Biochemist: The target is an ABM domain-containing protein.

Target sequence: MIQISGTIKLGRTIDAATRKAIVEMVRASRAEDGCLDYTFASDIADPDTLILFERWRDRAALDAHGQSEHMAEFQKVMAANPPQSRDLRIYETDDGQPLG

Starting nanobody: QLQLVESGGGLVQAGGSMRLSCAASGSSAIYRDGWHRQAPGKQRELVAAISYGGTKYDDSVKGRFTISRDNTKNTVYLQMNSLKVEDTAVYYCARKVYIPFGNDDYWGQGTQVTVSS

The two are predicted to dock like this:
Amino acid sequence: MIQISGTIKLGRTIDAATRKAIVEMVRASRAEDGCLDYTFASDIADPDTLILFERWRDRAALDAHGQSEHMAEFQKVMAANPPQSRDLRIYETDDGQPLG
Amino acid sequence: QLQLVESGGGLVQAGGSMRLSCAASGSSAIYRDGWHRQAPGKQRELVAAISYGGTKYDDSVKGRFTISRDNTKNTVYLQMNSLKVEDTAVYYCARKVYIPFGNDDYWGQGTQVTVSS
């Protein structure tokens, strides 16, 4: 299982077009074969920071995601409004154990 | 951060063979590697690509060129056999990295391949 997670500092408030593009990207990504989780969230303490959390079955599934049309469309929209910075990390790991 | 360094180019006679290497330094999440070439006065064109899903080749090199990857060395190779004068070009390795925000295309400096008749 592959996890990708981290933060993206936008340096600005999310506009309506960016929000729509993110929602479309999330929904299309969740529908992919081999996508276990795909979420963008806002940091409550710093709303201009996005948190990204992805889990993929294997590298082949993640490779297909990267070559998808929805990834290409998302990157096109985001190129007009690049983030201030990002800190994303990839992990090869297990599913973890429940706390509790 | 991510840097690509090509090696292995040079002069070769038509019908000969040559192997290009592209060593990546730095960390990458998920990527698709490729070799492109640009002949004098021509636009840069894709020659071969490799990803976890497989390989792709331009029709003009299919059966003669083979792309491969050594993940332990973070290096991609282009084996070029049965070389023709028309294969003369500057060859560039490229890596497409899948990042939701930002530019995800990285290029090497290029290596000259010259095929003499």

Structural biologist: Every structure and effect on binding here is computed rather than measured.

Biochemist: Binder Y52 lies against target R59, A60 and D63, and G53 grazes D63. Is Y52->S/G53->V harmful or helpful?

Structural biologist: Harmful, the prediction says. No reliable pose emerges, and either change could be responsible.

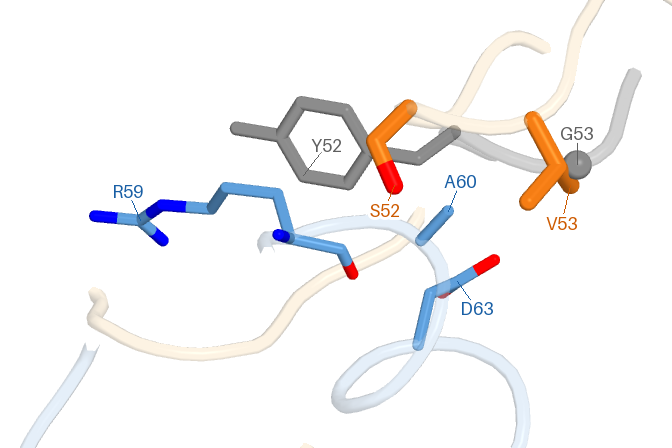
Y52->S/G53->V, with old side chains gray, new ones orange, and target R59, A60 and D63 blue. The close-ups each come from a single predicted structure, whose polar contacts are dashed; the text counts only contacts that most of the models share.

Biochemist: Binder Y98 touches target G66 and Q67, and P100 meets target L52 and L88. Would Y98->H/P100->W make a poorer binder?

Structural biologist: Yes, a far poorer one in the model. Its placement is uncertain, but tryptophan may be too bulky here.

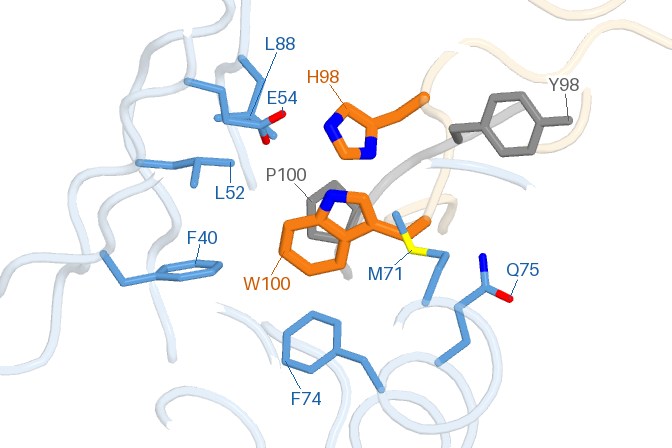
Y98->H/P100->W near target F40, L52, F74 and L88.

Biochemist: Binder G53 only brushes the target, and D104 has no steady contact. Which binds more tightly, G53->H/D104->T or the start?

Structural biologist: The start is predicted to. The variant offers no dependable contacts to explain why.

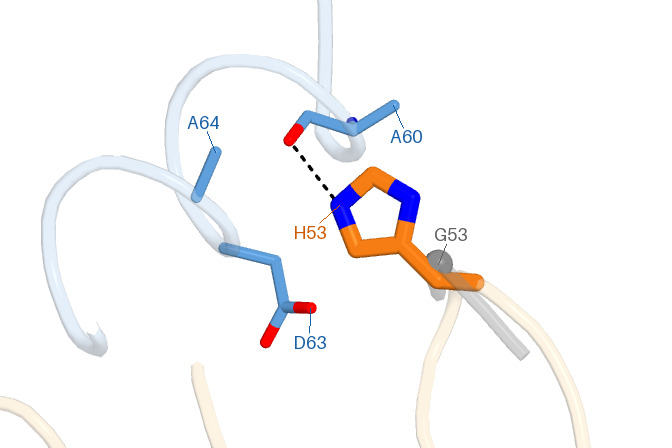
G53->H beside target A60, D63 and A64.

Biochemist: Binder R32 leans on target Q67, and S51 hydrogen-bonds to target D63. Does R32->L/S51->T make it stickier?

Structural biologist: No, less sticky as modelled, with no settled pose. Losing a positive charge near an aspartate may hurt.

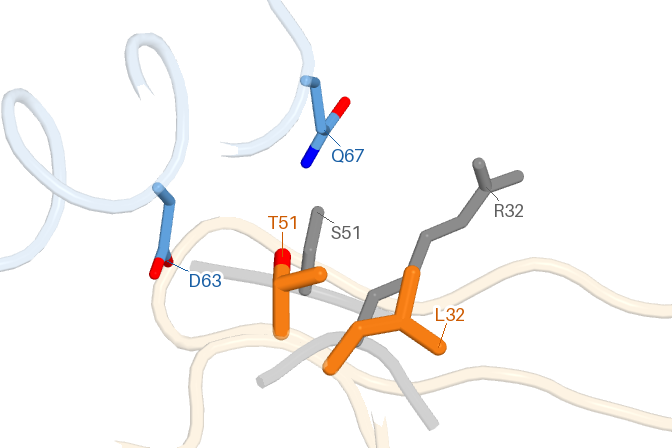
R32->L/S51->T beside target D63 and Q67.

Biochemist: Binder Y52 covers target R59, A60 and D63, while I99 hydrogen-bonds through backbone to target Q75. Does Y52->T/I99->Y harm or help?

Structural biologist: It is predicted to harm. The new contacts are unclear, though threonine may be too short to cover that patch.

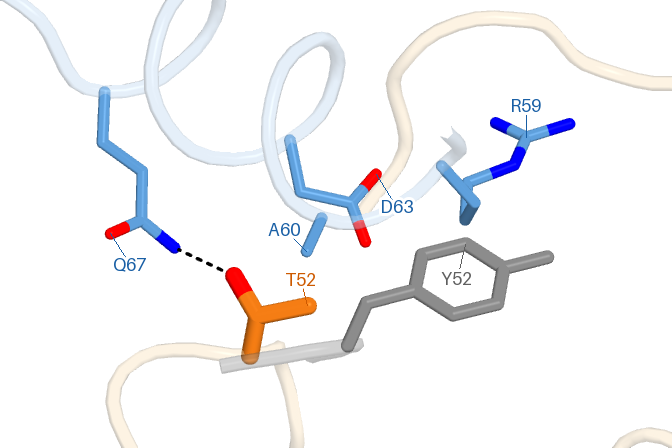
Y52->T near target R59, A60, D63 and Q67.

Biochemist: Suppose R32->T/Y52->S shortens the binder side chains touching target Q67 and that same patch. Is binding poorer?

Structural biologist: Yes, computed binding is poorer. Without a trustworthy pose, I can only suspect lost reach toward the target helix.

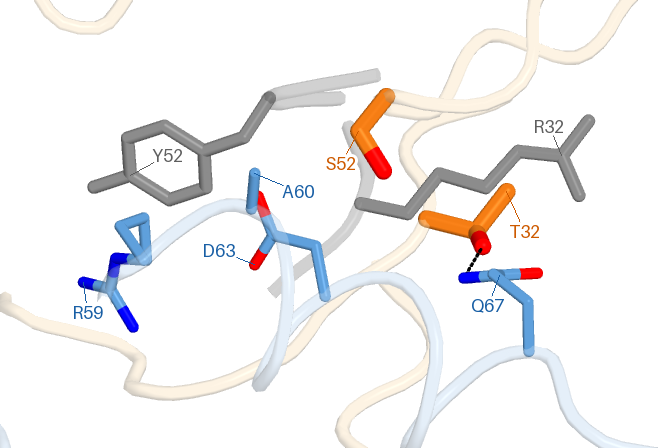
R32->T/Y52->S with target R59, A60, D63 and Q67.

Biochemist: Y52->S/P100->I replaces that tyrosine and the binder proline touching target L52 and L88. Does this variant or the start bind more tightly?

Structural biologist: The start, by a large predicted margin. The variant cannot be placed reliably, and the two changes' effects cannot be separated.

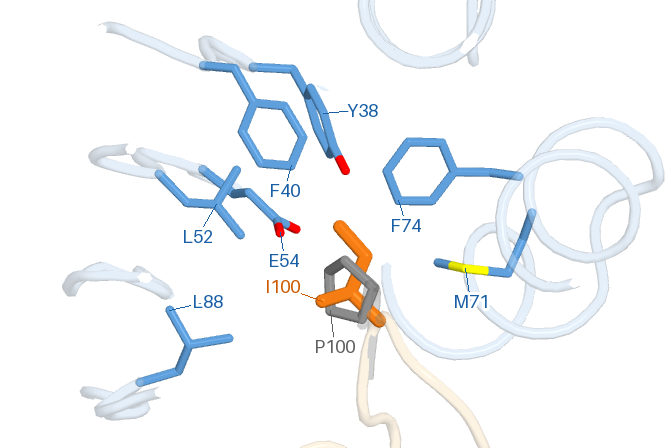
P100->I among target F40, L52, M71, F74 and L88.

Biochemist: Does I99->D/P100->I make it stickier, replacing the same proline and its neighbour, which bonds to target Q75?

Structural biologist: Yes, stickier by prediction, and both changes carry forward. D99 keeps the backbone bond and adds a salt bridge to target R86. I100 nestles against target F40, M71 and F74, while binder F101 gives up F40 and F74. Charge pairing and hydrophobic packing may both contribute, although I100 also appeared in the previous, much poorer variant.

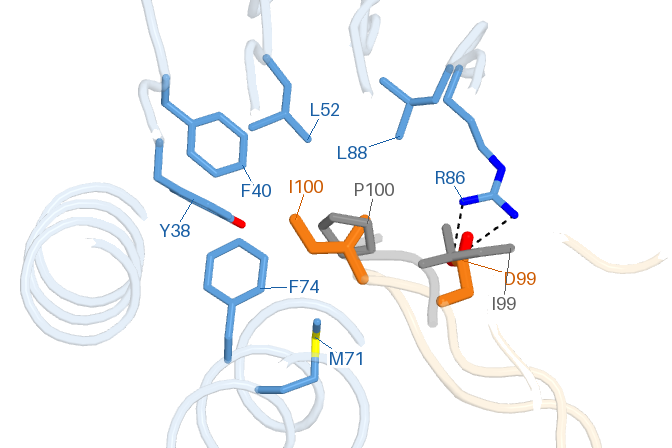
I99->D/P100->I with target F40, M71, F74 and R86.

Biochemist: Binder I100 now occupies that hydrophobic patch, and Y31 skims target D63. Is Y31->K/I100->M harmful or helpful?

Structural biologist: Very harmful, in the calculation. No clear pose results; perhaps flexible methionine fits less well than branched isoleucine.

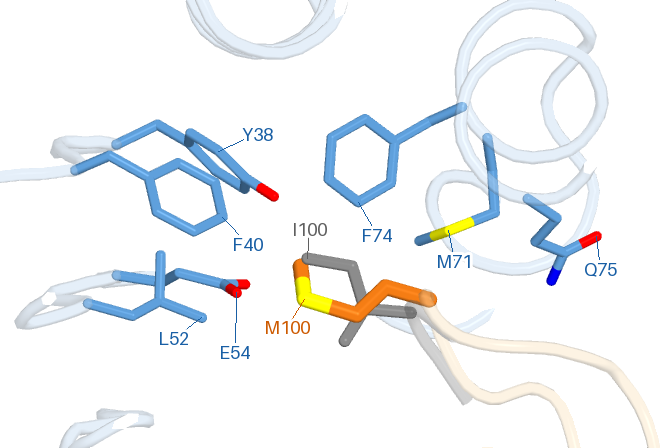
I100->M among target F40, M71 and F74.

Biochemist: Binder D99 engages target Q75 and R86, while D104 has no stable partner. Would D99->G/D104->P make a poorer binder?

Structural biologist: Yes, much poorer as predicted. The geometry is unresolved, but glycine loosens a backbone and proline constrains it, so either could distort CDR3.

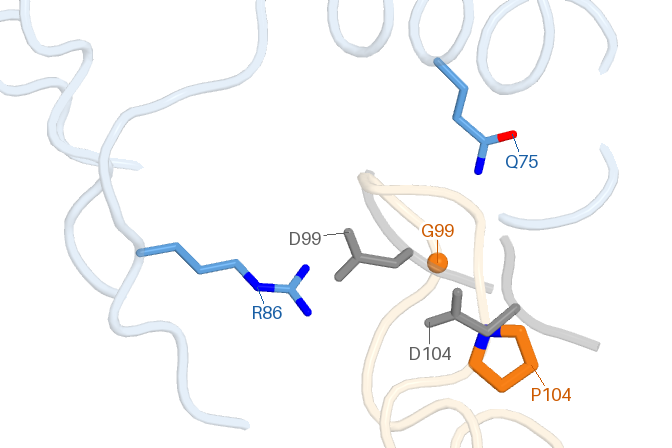
D99->G/D104->P with target Q75 and R86.

Biochemist: Binder F101 contacts target I8, M78, P83 and R86, and N103 hydrogen-bonds to target Q75. Which binds more tightly, F101->L/N103->L or the best design so far?

Structural biologist: The latter, by a wide computed margin. The variant's pose is doubtful, but leucine supplies neither an aromatic ring nor a side-chain hydrogen bond, which may matter.

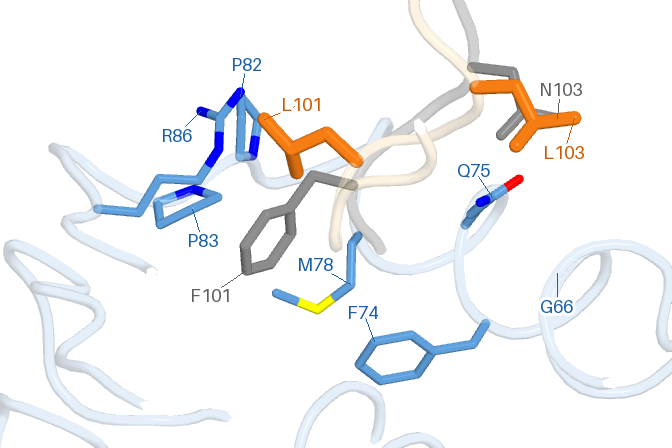
F101->L/N103->L near target Q75, M78, P83 and R86.

Biochemist: Binder S51 now lightly touches target D63 and Q67. Does changing it along with that phenylalanine, in S51->K/F101->M, add stickiness?

Structural biologist: No, it is modelled as far less sticky, with no convincing pose. Losing the ring is again a suspect, though lysine could also crowd the interface.

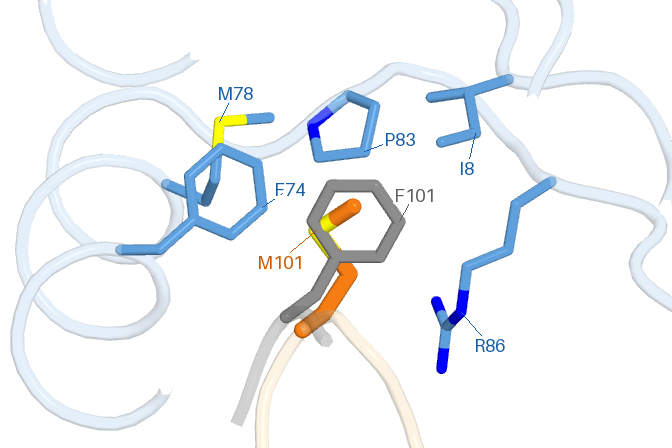
F101->M near target I8, M78, P83 and R86.

Biochemist: Binder A29 has a backbone hydrogen bond to target R59 and touches target I90; D104 remains unpartnered. Is A29->S/D104->K harmful or helpful?

Structural biologist: Neither, by prediction, so it is not kept. S29 makes the same contacts and K104 finds no steady partner, probably why the charge reversal is tolerated.

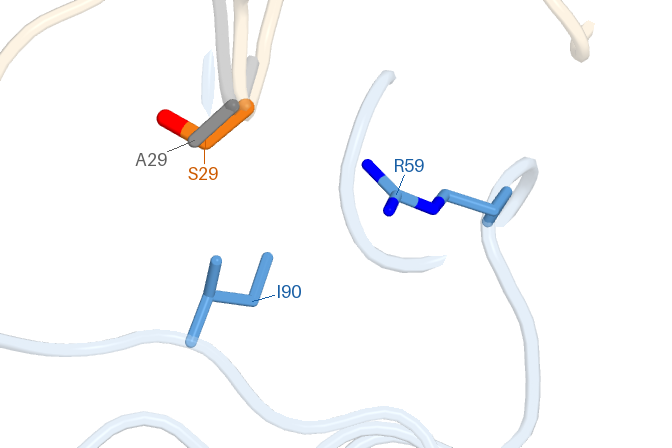
A29->S beside target R59 and I90.

Biochemist: Binder I100 rests on target F40, M71 and F74, and G102 grazes target Q75. With I100->F/G102->Q, is binding poorer?

Structural biologist: Yes, expected binding is far poorer. The contacts are uncertain, but both changes add bulk where room may be limited.

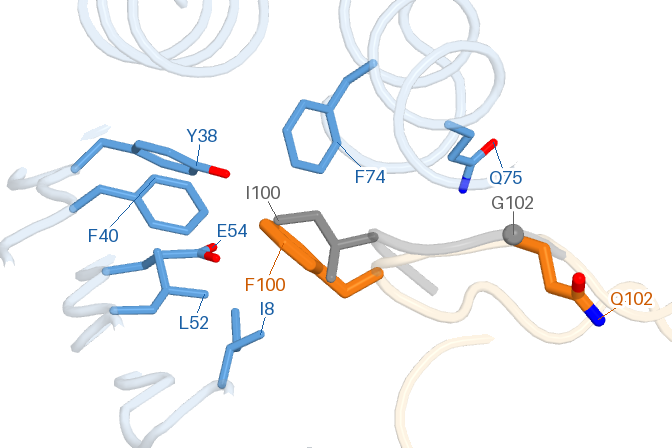
I100->F/G102->Q near target F40, F74 and Q75.

Biochemist: Binder I30 touches target L62, and Y52 covers target R59, A60 and D63, with a backbone bond to D63. Is I30->Y/Y52->N or the best design so far tighter?

Structural biologist: Predictions strongly favor the best design so far. The variant lacks a credible pose; a larger residue 30 or shorter residue 52 might be responsible.

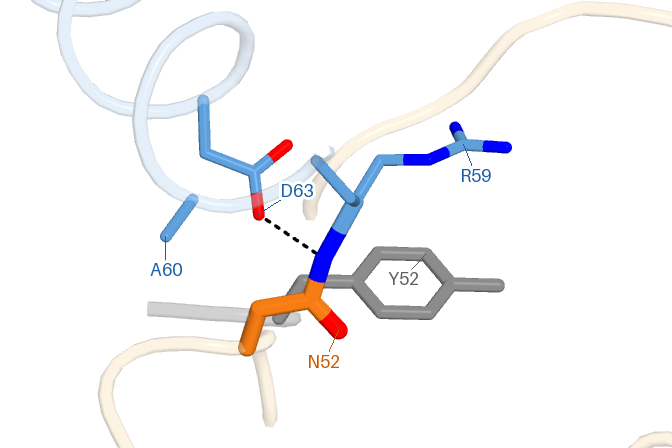
Y52->N beside target R59, A60 and D63.

Biochemist: Does Y52->E/Y98->T make it stickier, replacing that tyrosine and the one against target G66 and Q67?

Structural biologist: Yes, stickier in the model, and both changes are kept. E52 still covers target R59, A60 and D63, without the backbone bond, and T98 retains only G66. Binder R32 gains a salt bridge to target D63 and contact with Q67, and binder I30 reaches G66. Binder A29 loses target I90, and D99 its bridge to target R86. Glutamate's length and charge may suit R59, or smaller threonine may let CDR1 settle closer; neither is tested alone.

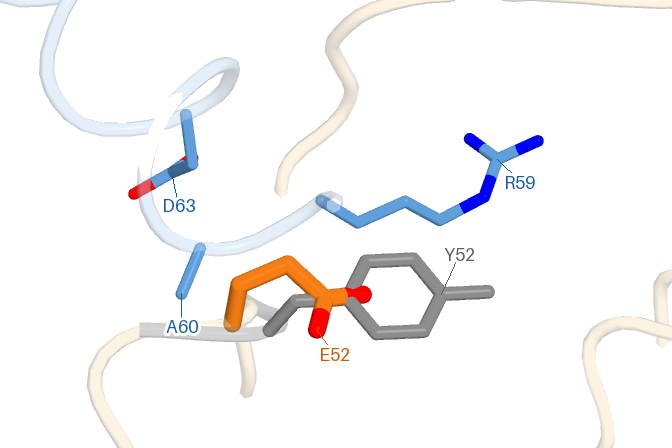
Y52->E beside target R59, A60 and D63.

Biochemist: Binder R32 now holds target D63 and Q67, and S51 just reaches D63. Is R32->Y/S51->N harmful or helpful?

Structural biologist: Very harmful, as computed. Y32 keeps Q67 and hydrogen-bonds to the D63 backbone, while N51 only brushes both. The missing salt bridge is a likely cause.

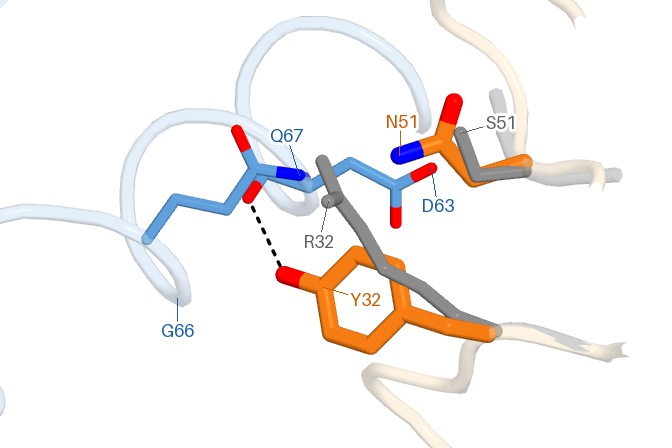
R32->Y/S51->N near target D63, G66 and Q67.

Biochemist: Which design is best overall?

Structural biologist: The one carrying Y52->E/Y98->T/I99->D/P100->I. It is predicted to bind far better than the start, with moderate confidence in its interface.

Its sequence: QLQLVESGGGLVQAGGSMRLSCAASGSSAIYRDGWHRQAPGKQRELVAAISEGGTKYDDSVKGRFTISRDNTKNTVYLQMNSLKVEDTAVYYCARKVTDIFGNDDYWGQGTQVTVSS

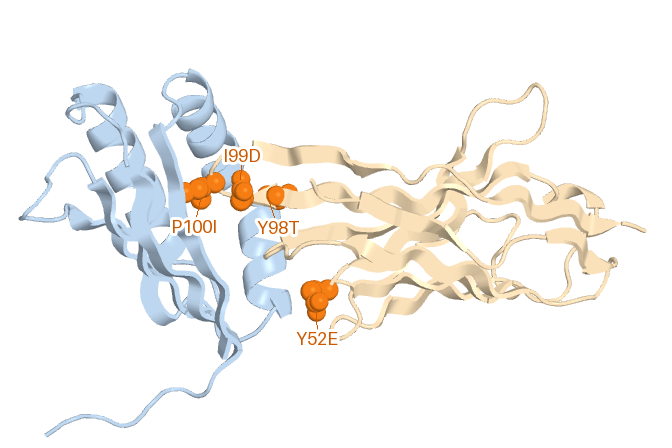
The final complex, target pale blue and binder pale orange, with side chains differing from the start as orange spheres.

Biochemist: What does this target want from a binder?

Structural biologist: The predictions favor a hydrophobic CDR3 tip: branched I100 against target M71 and F74, and aromatic F101 against target I8, M78, P83, R86 and L88. Around it, binder D99, small G102 and polar N103 hydrogen-bond to target Q75.

Along the target's R59 to Q67 stretch, they favor positive R32 pairing with D63, aliphatic I30 on L62 and G66, and glutamate at 52 together with compact threonine at 98. Binder positions 29 and 104 tolerate serine and lysine respectively.

They disfavor variants with short side chains at 52, aromatics at 100, no ring at 101, or no arginine at 32. Since the changes all come in pairs, each single-position preference remains an inference.